Biochemist: The target is MntR, a bacterial transcriptional regulator, possibly just one domain of it. Its sequence is: MQKSGEDYLEAVLALSEEHEKVRATDVALRLGVSKPSVNRAMKVLSQDGYIRQETYGDIHLTEKGKLKASQIYFRHKTLTSFLQEVLGVDPVIAEQDACLIEHDISSETMEKLASFLRSYQHK

The starting binder is a nanobody: QVQLQESGGGLVQPGGSLRLSCAASGFTFSNSDMSWVRQAPGEGREWVSYILPGGRTTYYADSVKGRFTIARDNVKNTLYLLMDSLKSDDTAVYYCARIWLGAYDPSDLDYFDVWGQGTQVTVSS

Co-folded model of the target and the binder:
């Protein structure tokens, strides 16, 4: 499976929450991809203003990157919760399916899904 | 029952500092996004800052960037707002808030499902 730029941003956010410093090797390990693939993705994300790399290779989200990554993370959490709690999907499968769906669903649908889920869980 | 209780407000001179605390109970604090919001007299609520569960990813409104620091202690189930270089414009009731699942936009208060009672901060000479 090829990894999208959104998958890379989400990984950087997750790693930033787990560790003080994030390196290309950490991203490669988390996503199961090669270091050259990570380096190419980081170059594109940096050119687009989502990340910044320090002299020693530390990867940091810019303000633009943090906002984009949190949007992706919101989609992931909402889809995973819906699949598990409403549909009863196995947690491992729900996580995998959420990853596949989150890049292809409109923001309008996601917002309505989140609203439905909030109402469902508060019953 | 989910509860949030703010403390640490008070009267302070311009340029001064305060640390607000928010004690959380009734939910798994370490799994929740958390936020600070303020309301000045006669105004609507204004988002101030937002923090992810791990405590390392933070967001700030432009009006407080560089002066305020949001932090959390997941062992003590406590959220903090460290306020430096306070100005009269910072006078408000400060609320701690929980975000139920996450927010598409950290400044959109519609995602905030539990609110504290607030603590008054007054900055005057």
């Amino acid at each position: 499976m090829q990894k999208s730029g959104e998958d890379y941003l989400e990984a950087v956010l997750a790693l930033s929450e787990e560790h003080e410093k994030v390196r290309a090797t950490d991203v490669a390990l988390r996503l199961g991809v090669s270091k050259p693939s990570v380096n190419r993705a980081m170059k594109v994300l940096s050119q687009d203003g989502y990340i910044r790399q320090e002299t020693y290779g530390d990867i940091h989200l810019t303000e633009k990157g943090k906002l984009k990554a949190s949007q992706i993370y919101f989609r992931h959490k909402t889809l995973t919760s819906f699949l598990q709690e409403v549909l009863g999907v196995d947690p491992v499968i729900a996580e995998q399916d959420a990853c596949l769906i989150e890049h292809d669903i409109s923001s309008e649908t996601m917002e309505k899904l989140a609203s439905f889920l909030r109402s469902y869980q508060h019953k | 029952q989910v509860q949030l209780q703010e403390s640490g407000g008070g009267l302070v001179q311009p340029g001064g500092s305060l640390r607000l605390s928010c004690a959380a109970s009734g939910f798994t604090f370490s799994n929740s996004d958390m936020s600070w919001v303020r309301q000045a007299p006669g105004e609507g609520r204004e988002w101030v800052s937002y923090i992810l569960p791990g405590g390392r990813t933070t967001y700030y409104a432009d009006s407080v960037k560089g002066r305020f620091t949001i932090a959390r202690d997941n062992v003590k189930n406590t959220l903090y707002l460290l306020m430096d270089s306070l100005k009269s414009d910072d006078t408000a009731v400060y609320y701690c808030a929980r975000i139920w699942l996450g927010a598409y936009d950290p400044s959109d208060l519609d995602y905030f499902d539990v609110w504290g009672q607030g603590t008054q901060v007054t900055v005057s000479s």

Where does it sit?

Structural biologist: On a mostly helical surface, which it meets mainly through its CDR2 and CDR3 loops. The structures and binding effects we discuss are computed predictions, not experimental findings. Numbering runs sequentially along each chain, with no antibody scheme.

Biochemist: The first candidate swaps the binder's Leu52 to Gly and Gly102 to Met. Leu52 rests against target Leu13 and Glu17, while Gly102 grazes target Phe74 and Lys77. Does that loosen the hold?

Structural biologist: Yes, the predicted hold is greatly reduced. No reliable pose emerges, so contacts cannot tell us which swap is responsible.

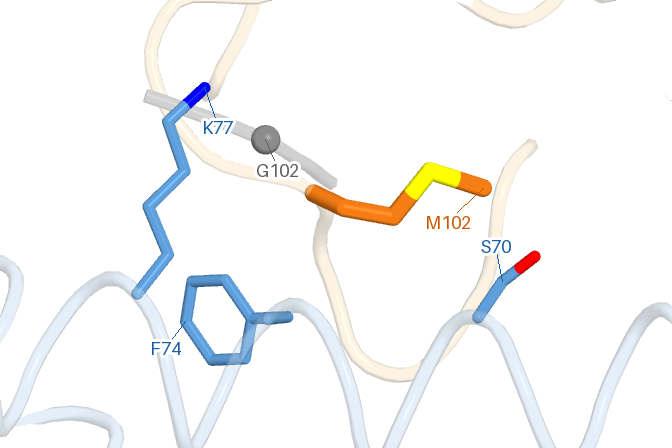
Gly102 to Met near target Ser70, Phe74 and Lys77, with the old side chain gray, the new one orange and target residues blue. Throughout, dashed lines are the polar contacts of just the one model drawn; a bond that most other predictions lack is treated as absent in the text.

Biochemist: In CDR2, Arg56 lies against target Ser16, Glu17, His19 and Glu20, with a backbone hydrogen bond to Glu17. Would Arg56 to Lys make a stronger or weaker binder?

Structural biologist: Weaker, by prediction. Lysine keeps only the Glu17 contacts, and CDR3 loses contact with target Thr78 and Leu67. Positive charge alone apparently cannot replace arginine's broad, flat tip.

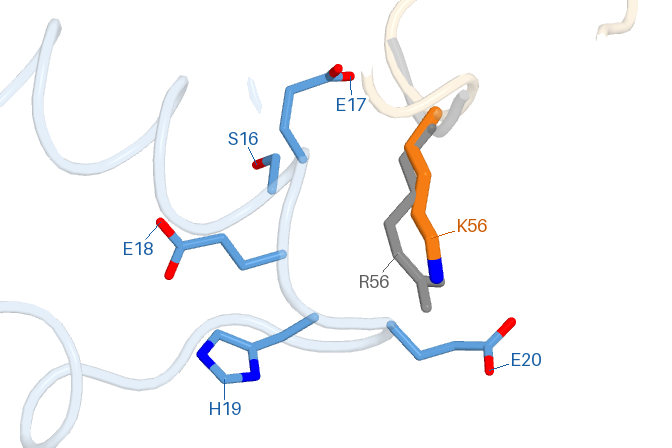
Arg56 to Lys beside target residues Ser16 through Glu20.

Biochemist: How would you describe the impact of Gly54 to Ala with Arg56 to Ser? Both original residues make backbone hydrogen bonds to target Glu17.

Structural biologist: Strongly negative, the predictions say, with no trustworthy pose. Serine may be too short, or alanine may strain the loop, but their effects cannot be separated.

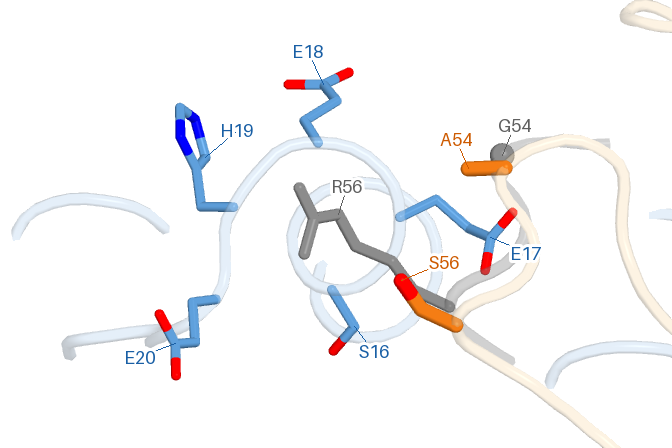
Arg56 to Ser and Gly54 to Ala, with target Ser16 through Glu20.

Biochemist: Gly55 skims target Glu17, while Tyr59 leans on target Lys66 and Leu67 and hydrogen-bonds to the Lys66 backbone. Does Gly55 to Lys with Tyr59 to Asp reduce the hold?

Structural biologist: Yes, the expected hold drops sharply, and the binder cannot be placed with confidence. Trading an aromatic ring for a short acid could remove useful packing, though the lysine may contribute.

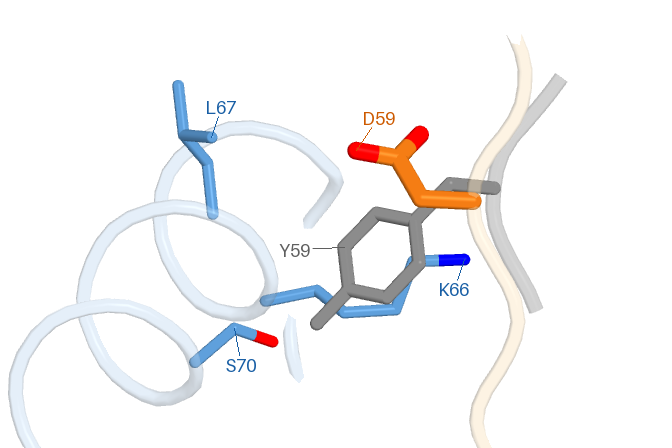
Tyr59 to Asp near target Lys66, Leu67 and Ser70.

Biochemist: Suppose Gly55 to Lys comes instead with Tyr111 to Gly, in CDR3, where the tyrosine contacts target Phe74. Stronger or weaker?

Structural biologist: Weaker, as modelled. Lys55 still only skims target Glu17, and Gly111 just reaches target Arg118. The pose shifts, bringing binder Asp33 against target Tyr73 and Phe74 while thinning contacts with target Lys66 and Arg118. The missing ring is a plausible cause, though not isolated here.

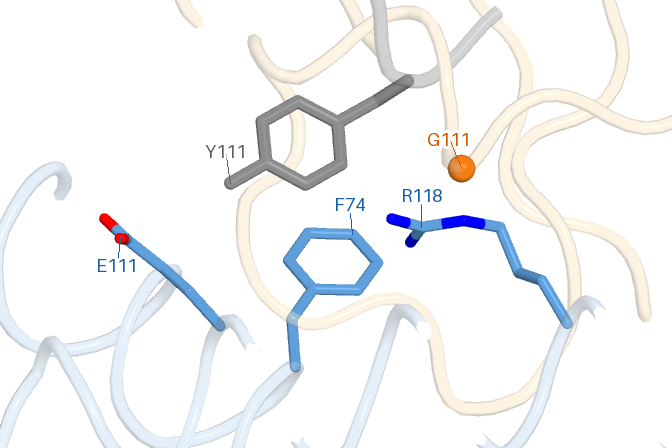
Tyr111 to Gly with target Phe74, Glu111 and Arg118.

Biochemist: Back to Arg56, which spans target Ser16, Glu17, His19 and Glu20. What is the impact of Arg56 to Gln?

Structural biologist: Very negative, by prediction. Glutamine retains only the Glu17 contacts, as lysine does. It also lacks a positive charge beside this acidic stretch, which may explain the larger penalty.

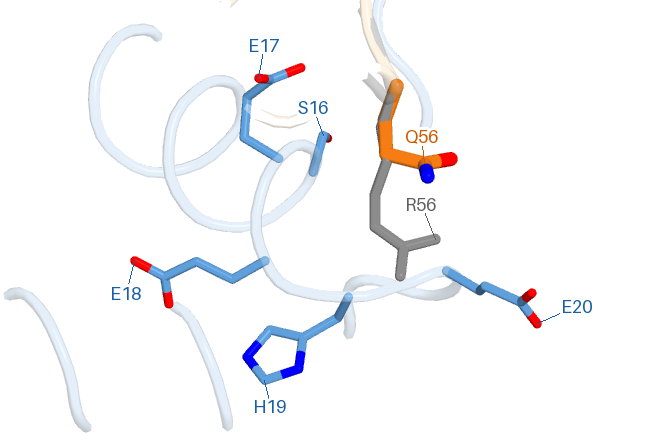
Arg56 to Gln alongside target Ser16 through Glu20.

Biochemist: In CDR3, Tyr104 sits against target Gln71 and Phe74. Does Tyr104 to Lys weaken the hold?

Structural biologist: No, the computed hold is about the same. Lysine keeps both contacts and adds a salt bridge to target Glu111, perhaps offsetting the lost ring. The starting design remains the running best.

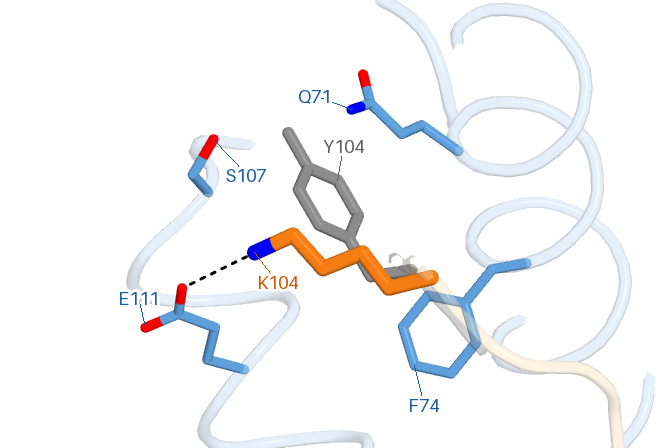
Tyr104 to Lys among target Gln71, Phe74, Ser107 and Glu111.

Biochemist: In CDR2, Thr57 touches target Leu13 and Lys66, and hydrogen-bonds to target Glu17 through both backbone and side chain. Would you call Thr57 to Val stronger or weaker?

Structural biologist: Stronger in the predictions, and it becomes the running best. Valine gives up the side-chain bond, keeps the backbone one, and nestles against target Leu13, Ser16, Glu17 and Lys66. A methyl probably suits this partly greasy spot better than a hydroxyl.

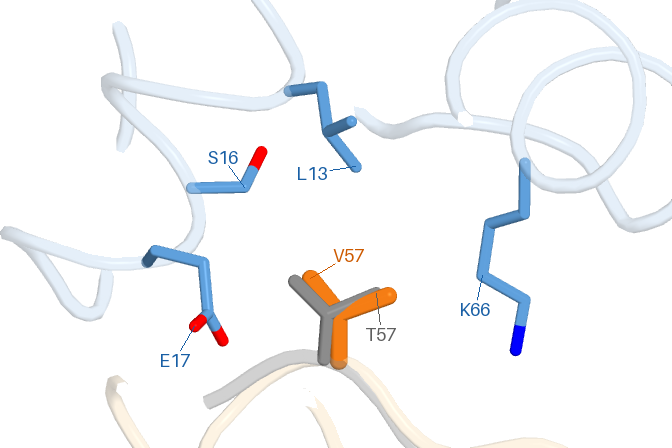
Thr57 to Val amid target Leu13, Ser16, Glu17 and Lys66.

Biochemist: With Val57 carried forward, how do Leu52 to Lys and Tyr104 to Leu affect binding? The leucine contacts target Leu13 and Glu17, the tyrosine target Gln71 and Phe74.

Structural biologist: Negatively, as modelled. Lys52 keeps the same neighbors, but Leu104 moves to target Leu67 and Ser70. Nearby CDR3 residues gather on target Phe74 and release target Lys77 and Thr78. Either that rearrangement or a charge beside target Leu13 could be the cost.

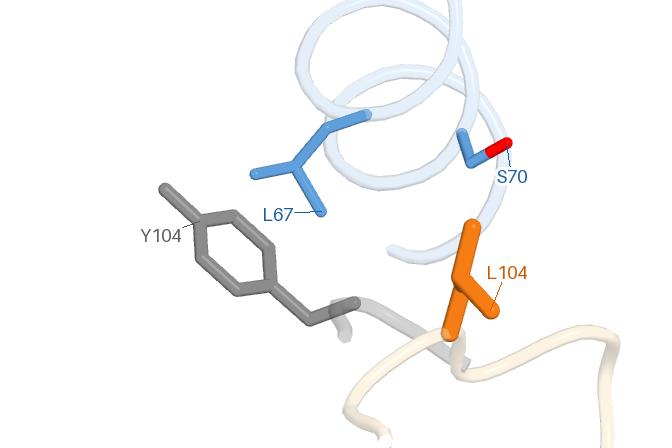
Tyr104 to Leu near target Leu67 and Ser70, with the old binder laid onto the new pose.

Biochemist: Neither Ile99 nor Asp105, both in CDR3, touches the target consistently. Does Ile99 to Val with Asp105 to Asn reduce the hold?

Structural biologist: No, the predicted hold becomes firmer, and both swaps join the running best. Asn105 hydrogen-bonds to target Gln71, Val99 still has no steady contact, and binder Leu101 leaves target Thr78. The new bond may explain the gain, but valine could also help shape the loop.

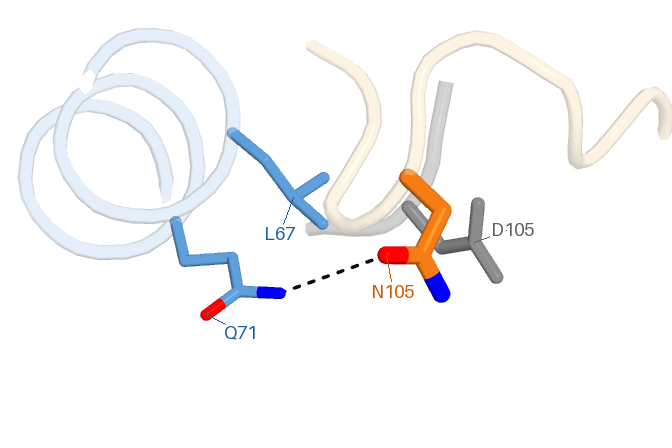
Asp105 to Asn beside target Leu67 and Gln71.

Biochemist: Pro53 brushes target Glu17, and Tyr59 still lies against target Lys66 and bonds to its backbone. Is a candidate with Pro53 to Ala and Tyr59 to Thr stronger or weaker?

Structural biologist: It is expected to be weaker. Ala53 gains a backbone hydrogen bond to target Glu17, but Thr59 only grazes target Glu63, and binder Asn105 loses its bond. Threonine may lack the reach for target Lys66, and removing proline may loosen the loop.

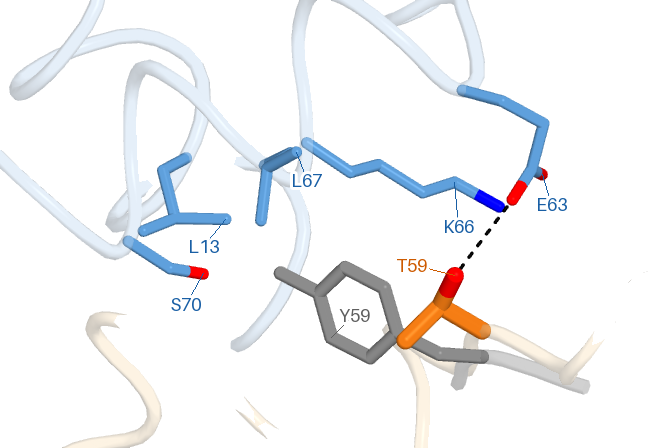
Tyr59 to Thr with target Leu13, Glu63, Lys66, Leu67 and Ser70.

Biochemist: How would you describe Leu52 to Gly alone, where the leucine covers target Leu13 and Glu17?

Structural biologist: Strongly negative for predicted binding. Glycine hardly meets target Glu17. Despite some new contacts elsewhere, binder Arg56 and Thr58 lose their backbone bonds to the target, and Val57 leaves target Lys66. Leucine's bulk probably braces this whole stretch of CDR2.

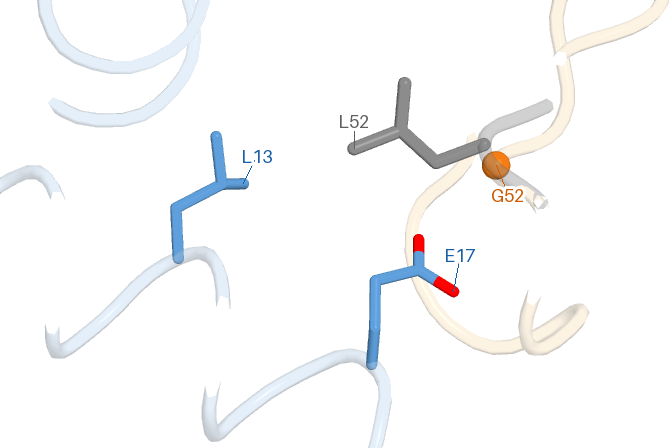
Leu52 to Gly next to target Leu13 and Glu17.

Biochemist: In CDR1, Asp33 forms a salt bridge with target Lys77. Does Asp33 to Asn loosen the hold?

Structural biologist: No, the modelled hold is essentially unaffected, and the running best stays. Asn33 merely brushes target Tyr73, and binder Leu101 and Asn105 lose hydrogen bonds. New backbone bonds, from Gly55 to target Glu17 and Ala103 to target Ser70, may compensate.

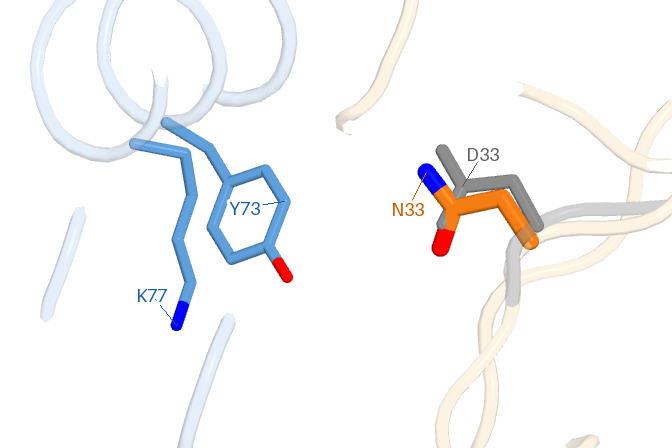
Asp33 to Asn near target Tyr73 and Lys77.

Biochemist: And if Asp33 to Asn accompanies Gly102 to Gln, where glycine scarcely reaches target Phe74 and Lys77? Stronger or weaker?

Structural biologist: Stronger, by prediction, and both enter the running best. Gln102 hydrogen-bonds to target Ser70 and lies against target Tyr73 and Phe74. Binder Ala103 and Tyr104 gain backbone bonds to that serine, and Gly55 gains one to target Glu17, while the bonds to target Lys77 go. Since Asn33 alone changes little, glutamine probably drives the gain by filling unused space.

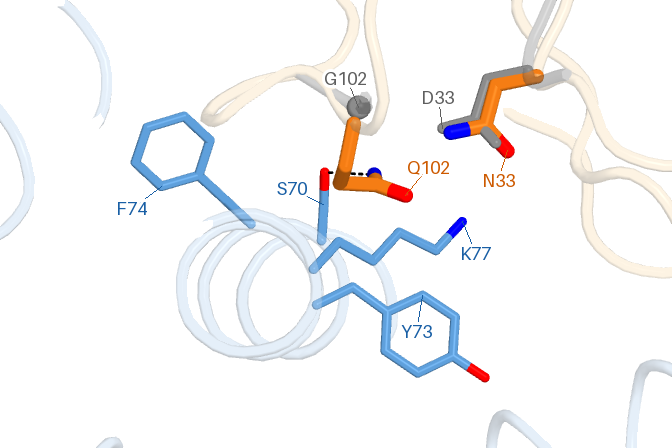
Gly102 to Gln and Asp33 to Asn, with target Ser70, Tyr73, Phe74 and Lys77.

Biochemist: Tyr111 still rests on target Phe74. What impact does Tyr111 to Ile have?

Structural biologist: A large negative one, as computed. Isoleucine only grazes target Arg118. Binder Tyr59 gains a bond to target Ser70, but Gln102 and Ala103 lose theirs, and Gln102 leaves target Phe74. The ring seems to support CDR3 in a way a branched side chain cannot.

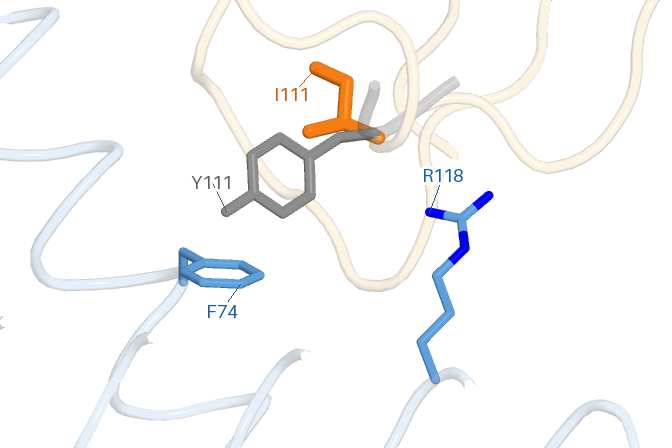
Tyr111 to Ile beside target Phe74 and Arg118.

Biochemist: Thr58 makes a backbone bond to target Lys66, and Tyr104 makes one to target Ser70 while touching target Gln71 and Phe74. Does Thr58 to Tyr with Tyr104 to Leu reduce the hold?

Structural biologist: Yes, the predicted hold falls steeply. There is no dependable pose, so contacts offer no explanation and neither swap can be singled out.

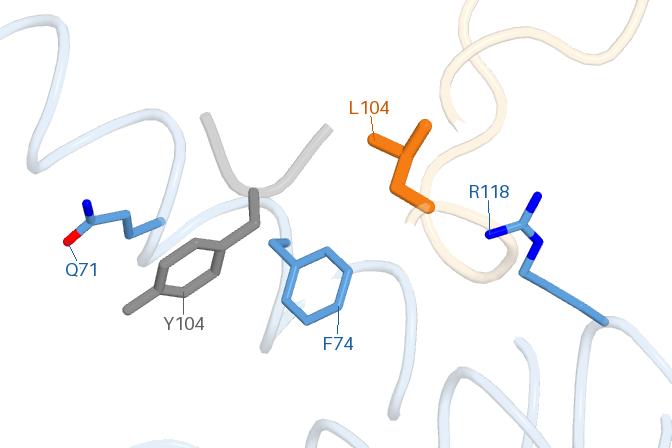
Tyr104 to Leu near target Gln71, Phe74 and Arg118, with the variant laid onto the earlier design's pose.

Biochemist: Take Tyr59 to His with Tyr111 to Glu, replacing the rings on target Lys66 and Phe74 respectively. Stronger or weaker?

Structural biologist: Much weaker, as modelled. His59 turns to bond with target Glu63, and binder Glu111 hardly reaches target Arg118. Binder Gly55 and Ala103 lose backbone bonds, and Gln102 again leaves target Phe74. That echoes the isoleucine candidate, suggesting that losing Tyr111 is part of the cause.

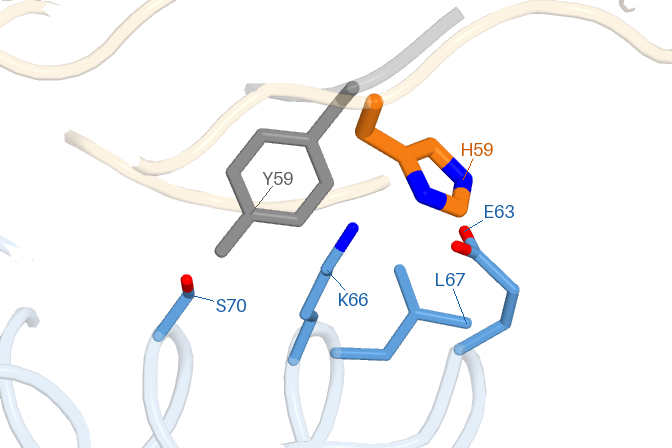
Tyr59 to His among target Glu63, Lys66, Leu67 and Ser70.

Biochemist: How would you describe Tyr104 to Val with Pro106 to Ser? Both original residues contact target Ser70, and the tyrosine also reaches target Gln71 and Phe74.

Structural biologist: Strongly negative, the predictions say. Val104 touches only target Ser70, and Ser106 has no lasting contact. Binder Gln102 and Ala103 lose their bonds to that serine, although Tyr59 gains one, and packing around target Phe74 reshuffles. Shorter reach, a floppier loop or both could be responsible.

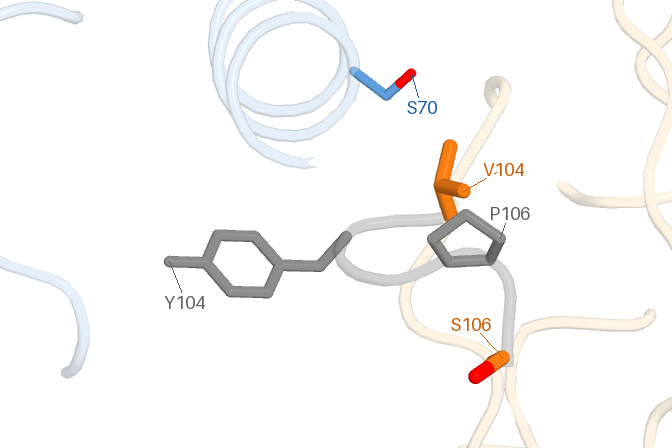
Tyr104 to Val and Pro106 to Ser by target Ser70, with the old binder laid onto the new pose.

Biochemist: Which design comes out best overall?

Structural biologist: The one carrying Thr57 to Val, Ile99 to Val, Asp105 to Asn, Asp33 to Asn and Gly102 to Gln. It is predicted to bind far better than the start, with a confidently modelled interface: QVQLQESGGGLVQPGGSLRLSCAASGFTFSNSNMSWVRQAPGEGREWVSYILPGGRVTYYADSVKGRFTIARDNVKNTLYLLMDSLKSDDTAVYYCARVWLQAYNPSDLDYFDVWGQGTQVTVSS

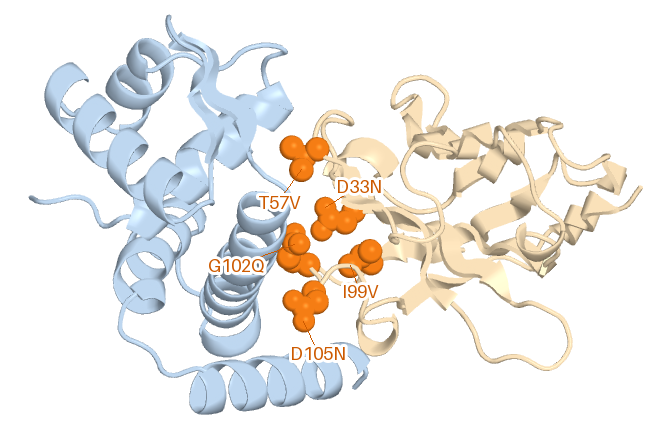
The final complex, with the target pale blue, the binder pale orange and side chains that differ from the start as orange spheres.

Biochemist: So what does this target want from a binder?

Structural biologist: The predictions favor two gripping surfaces. In CDR2, they favor backbone hydrogen bonds to target Glu17 and Lys66, supported by hydrophobic Leu52 and Val57 over target Leu13. Position 56 does best with arginine along the acidic stretch, and position 59 with tyrosine against target Lys66, though that tyrosine is only ever replaced in paired swaps.

In CDR3, they favor an aromatic ring at 111 against target Phe74, and neutral amides at 102 and 105 bonding to target Ser70 and Gln71, with the caveat that each amide arrives alongside another swap. Position 104 seems to need reach, since tyrosine and lysine both serve, while paired swaps containing leucine or valine fare worse. Binder Trp100 meets target Ala114, Leu117, Arg118 and Gln121, but is never varied.

The salt bridge from binder Asp33 appears dispensable. What the predictions discourage is stripping Leu52 of its side chain, shortening Arg56 even with its charge preserved, or giving up the ring of Tyr111.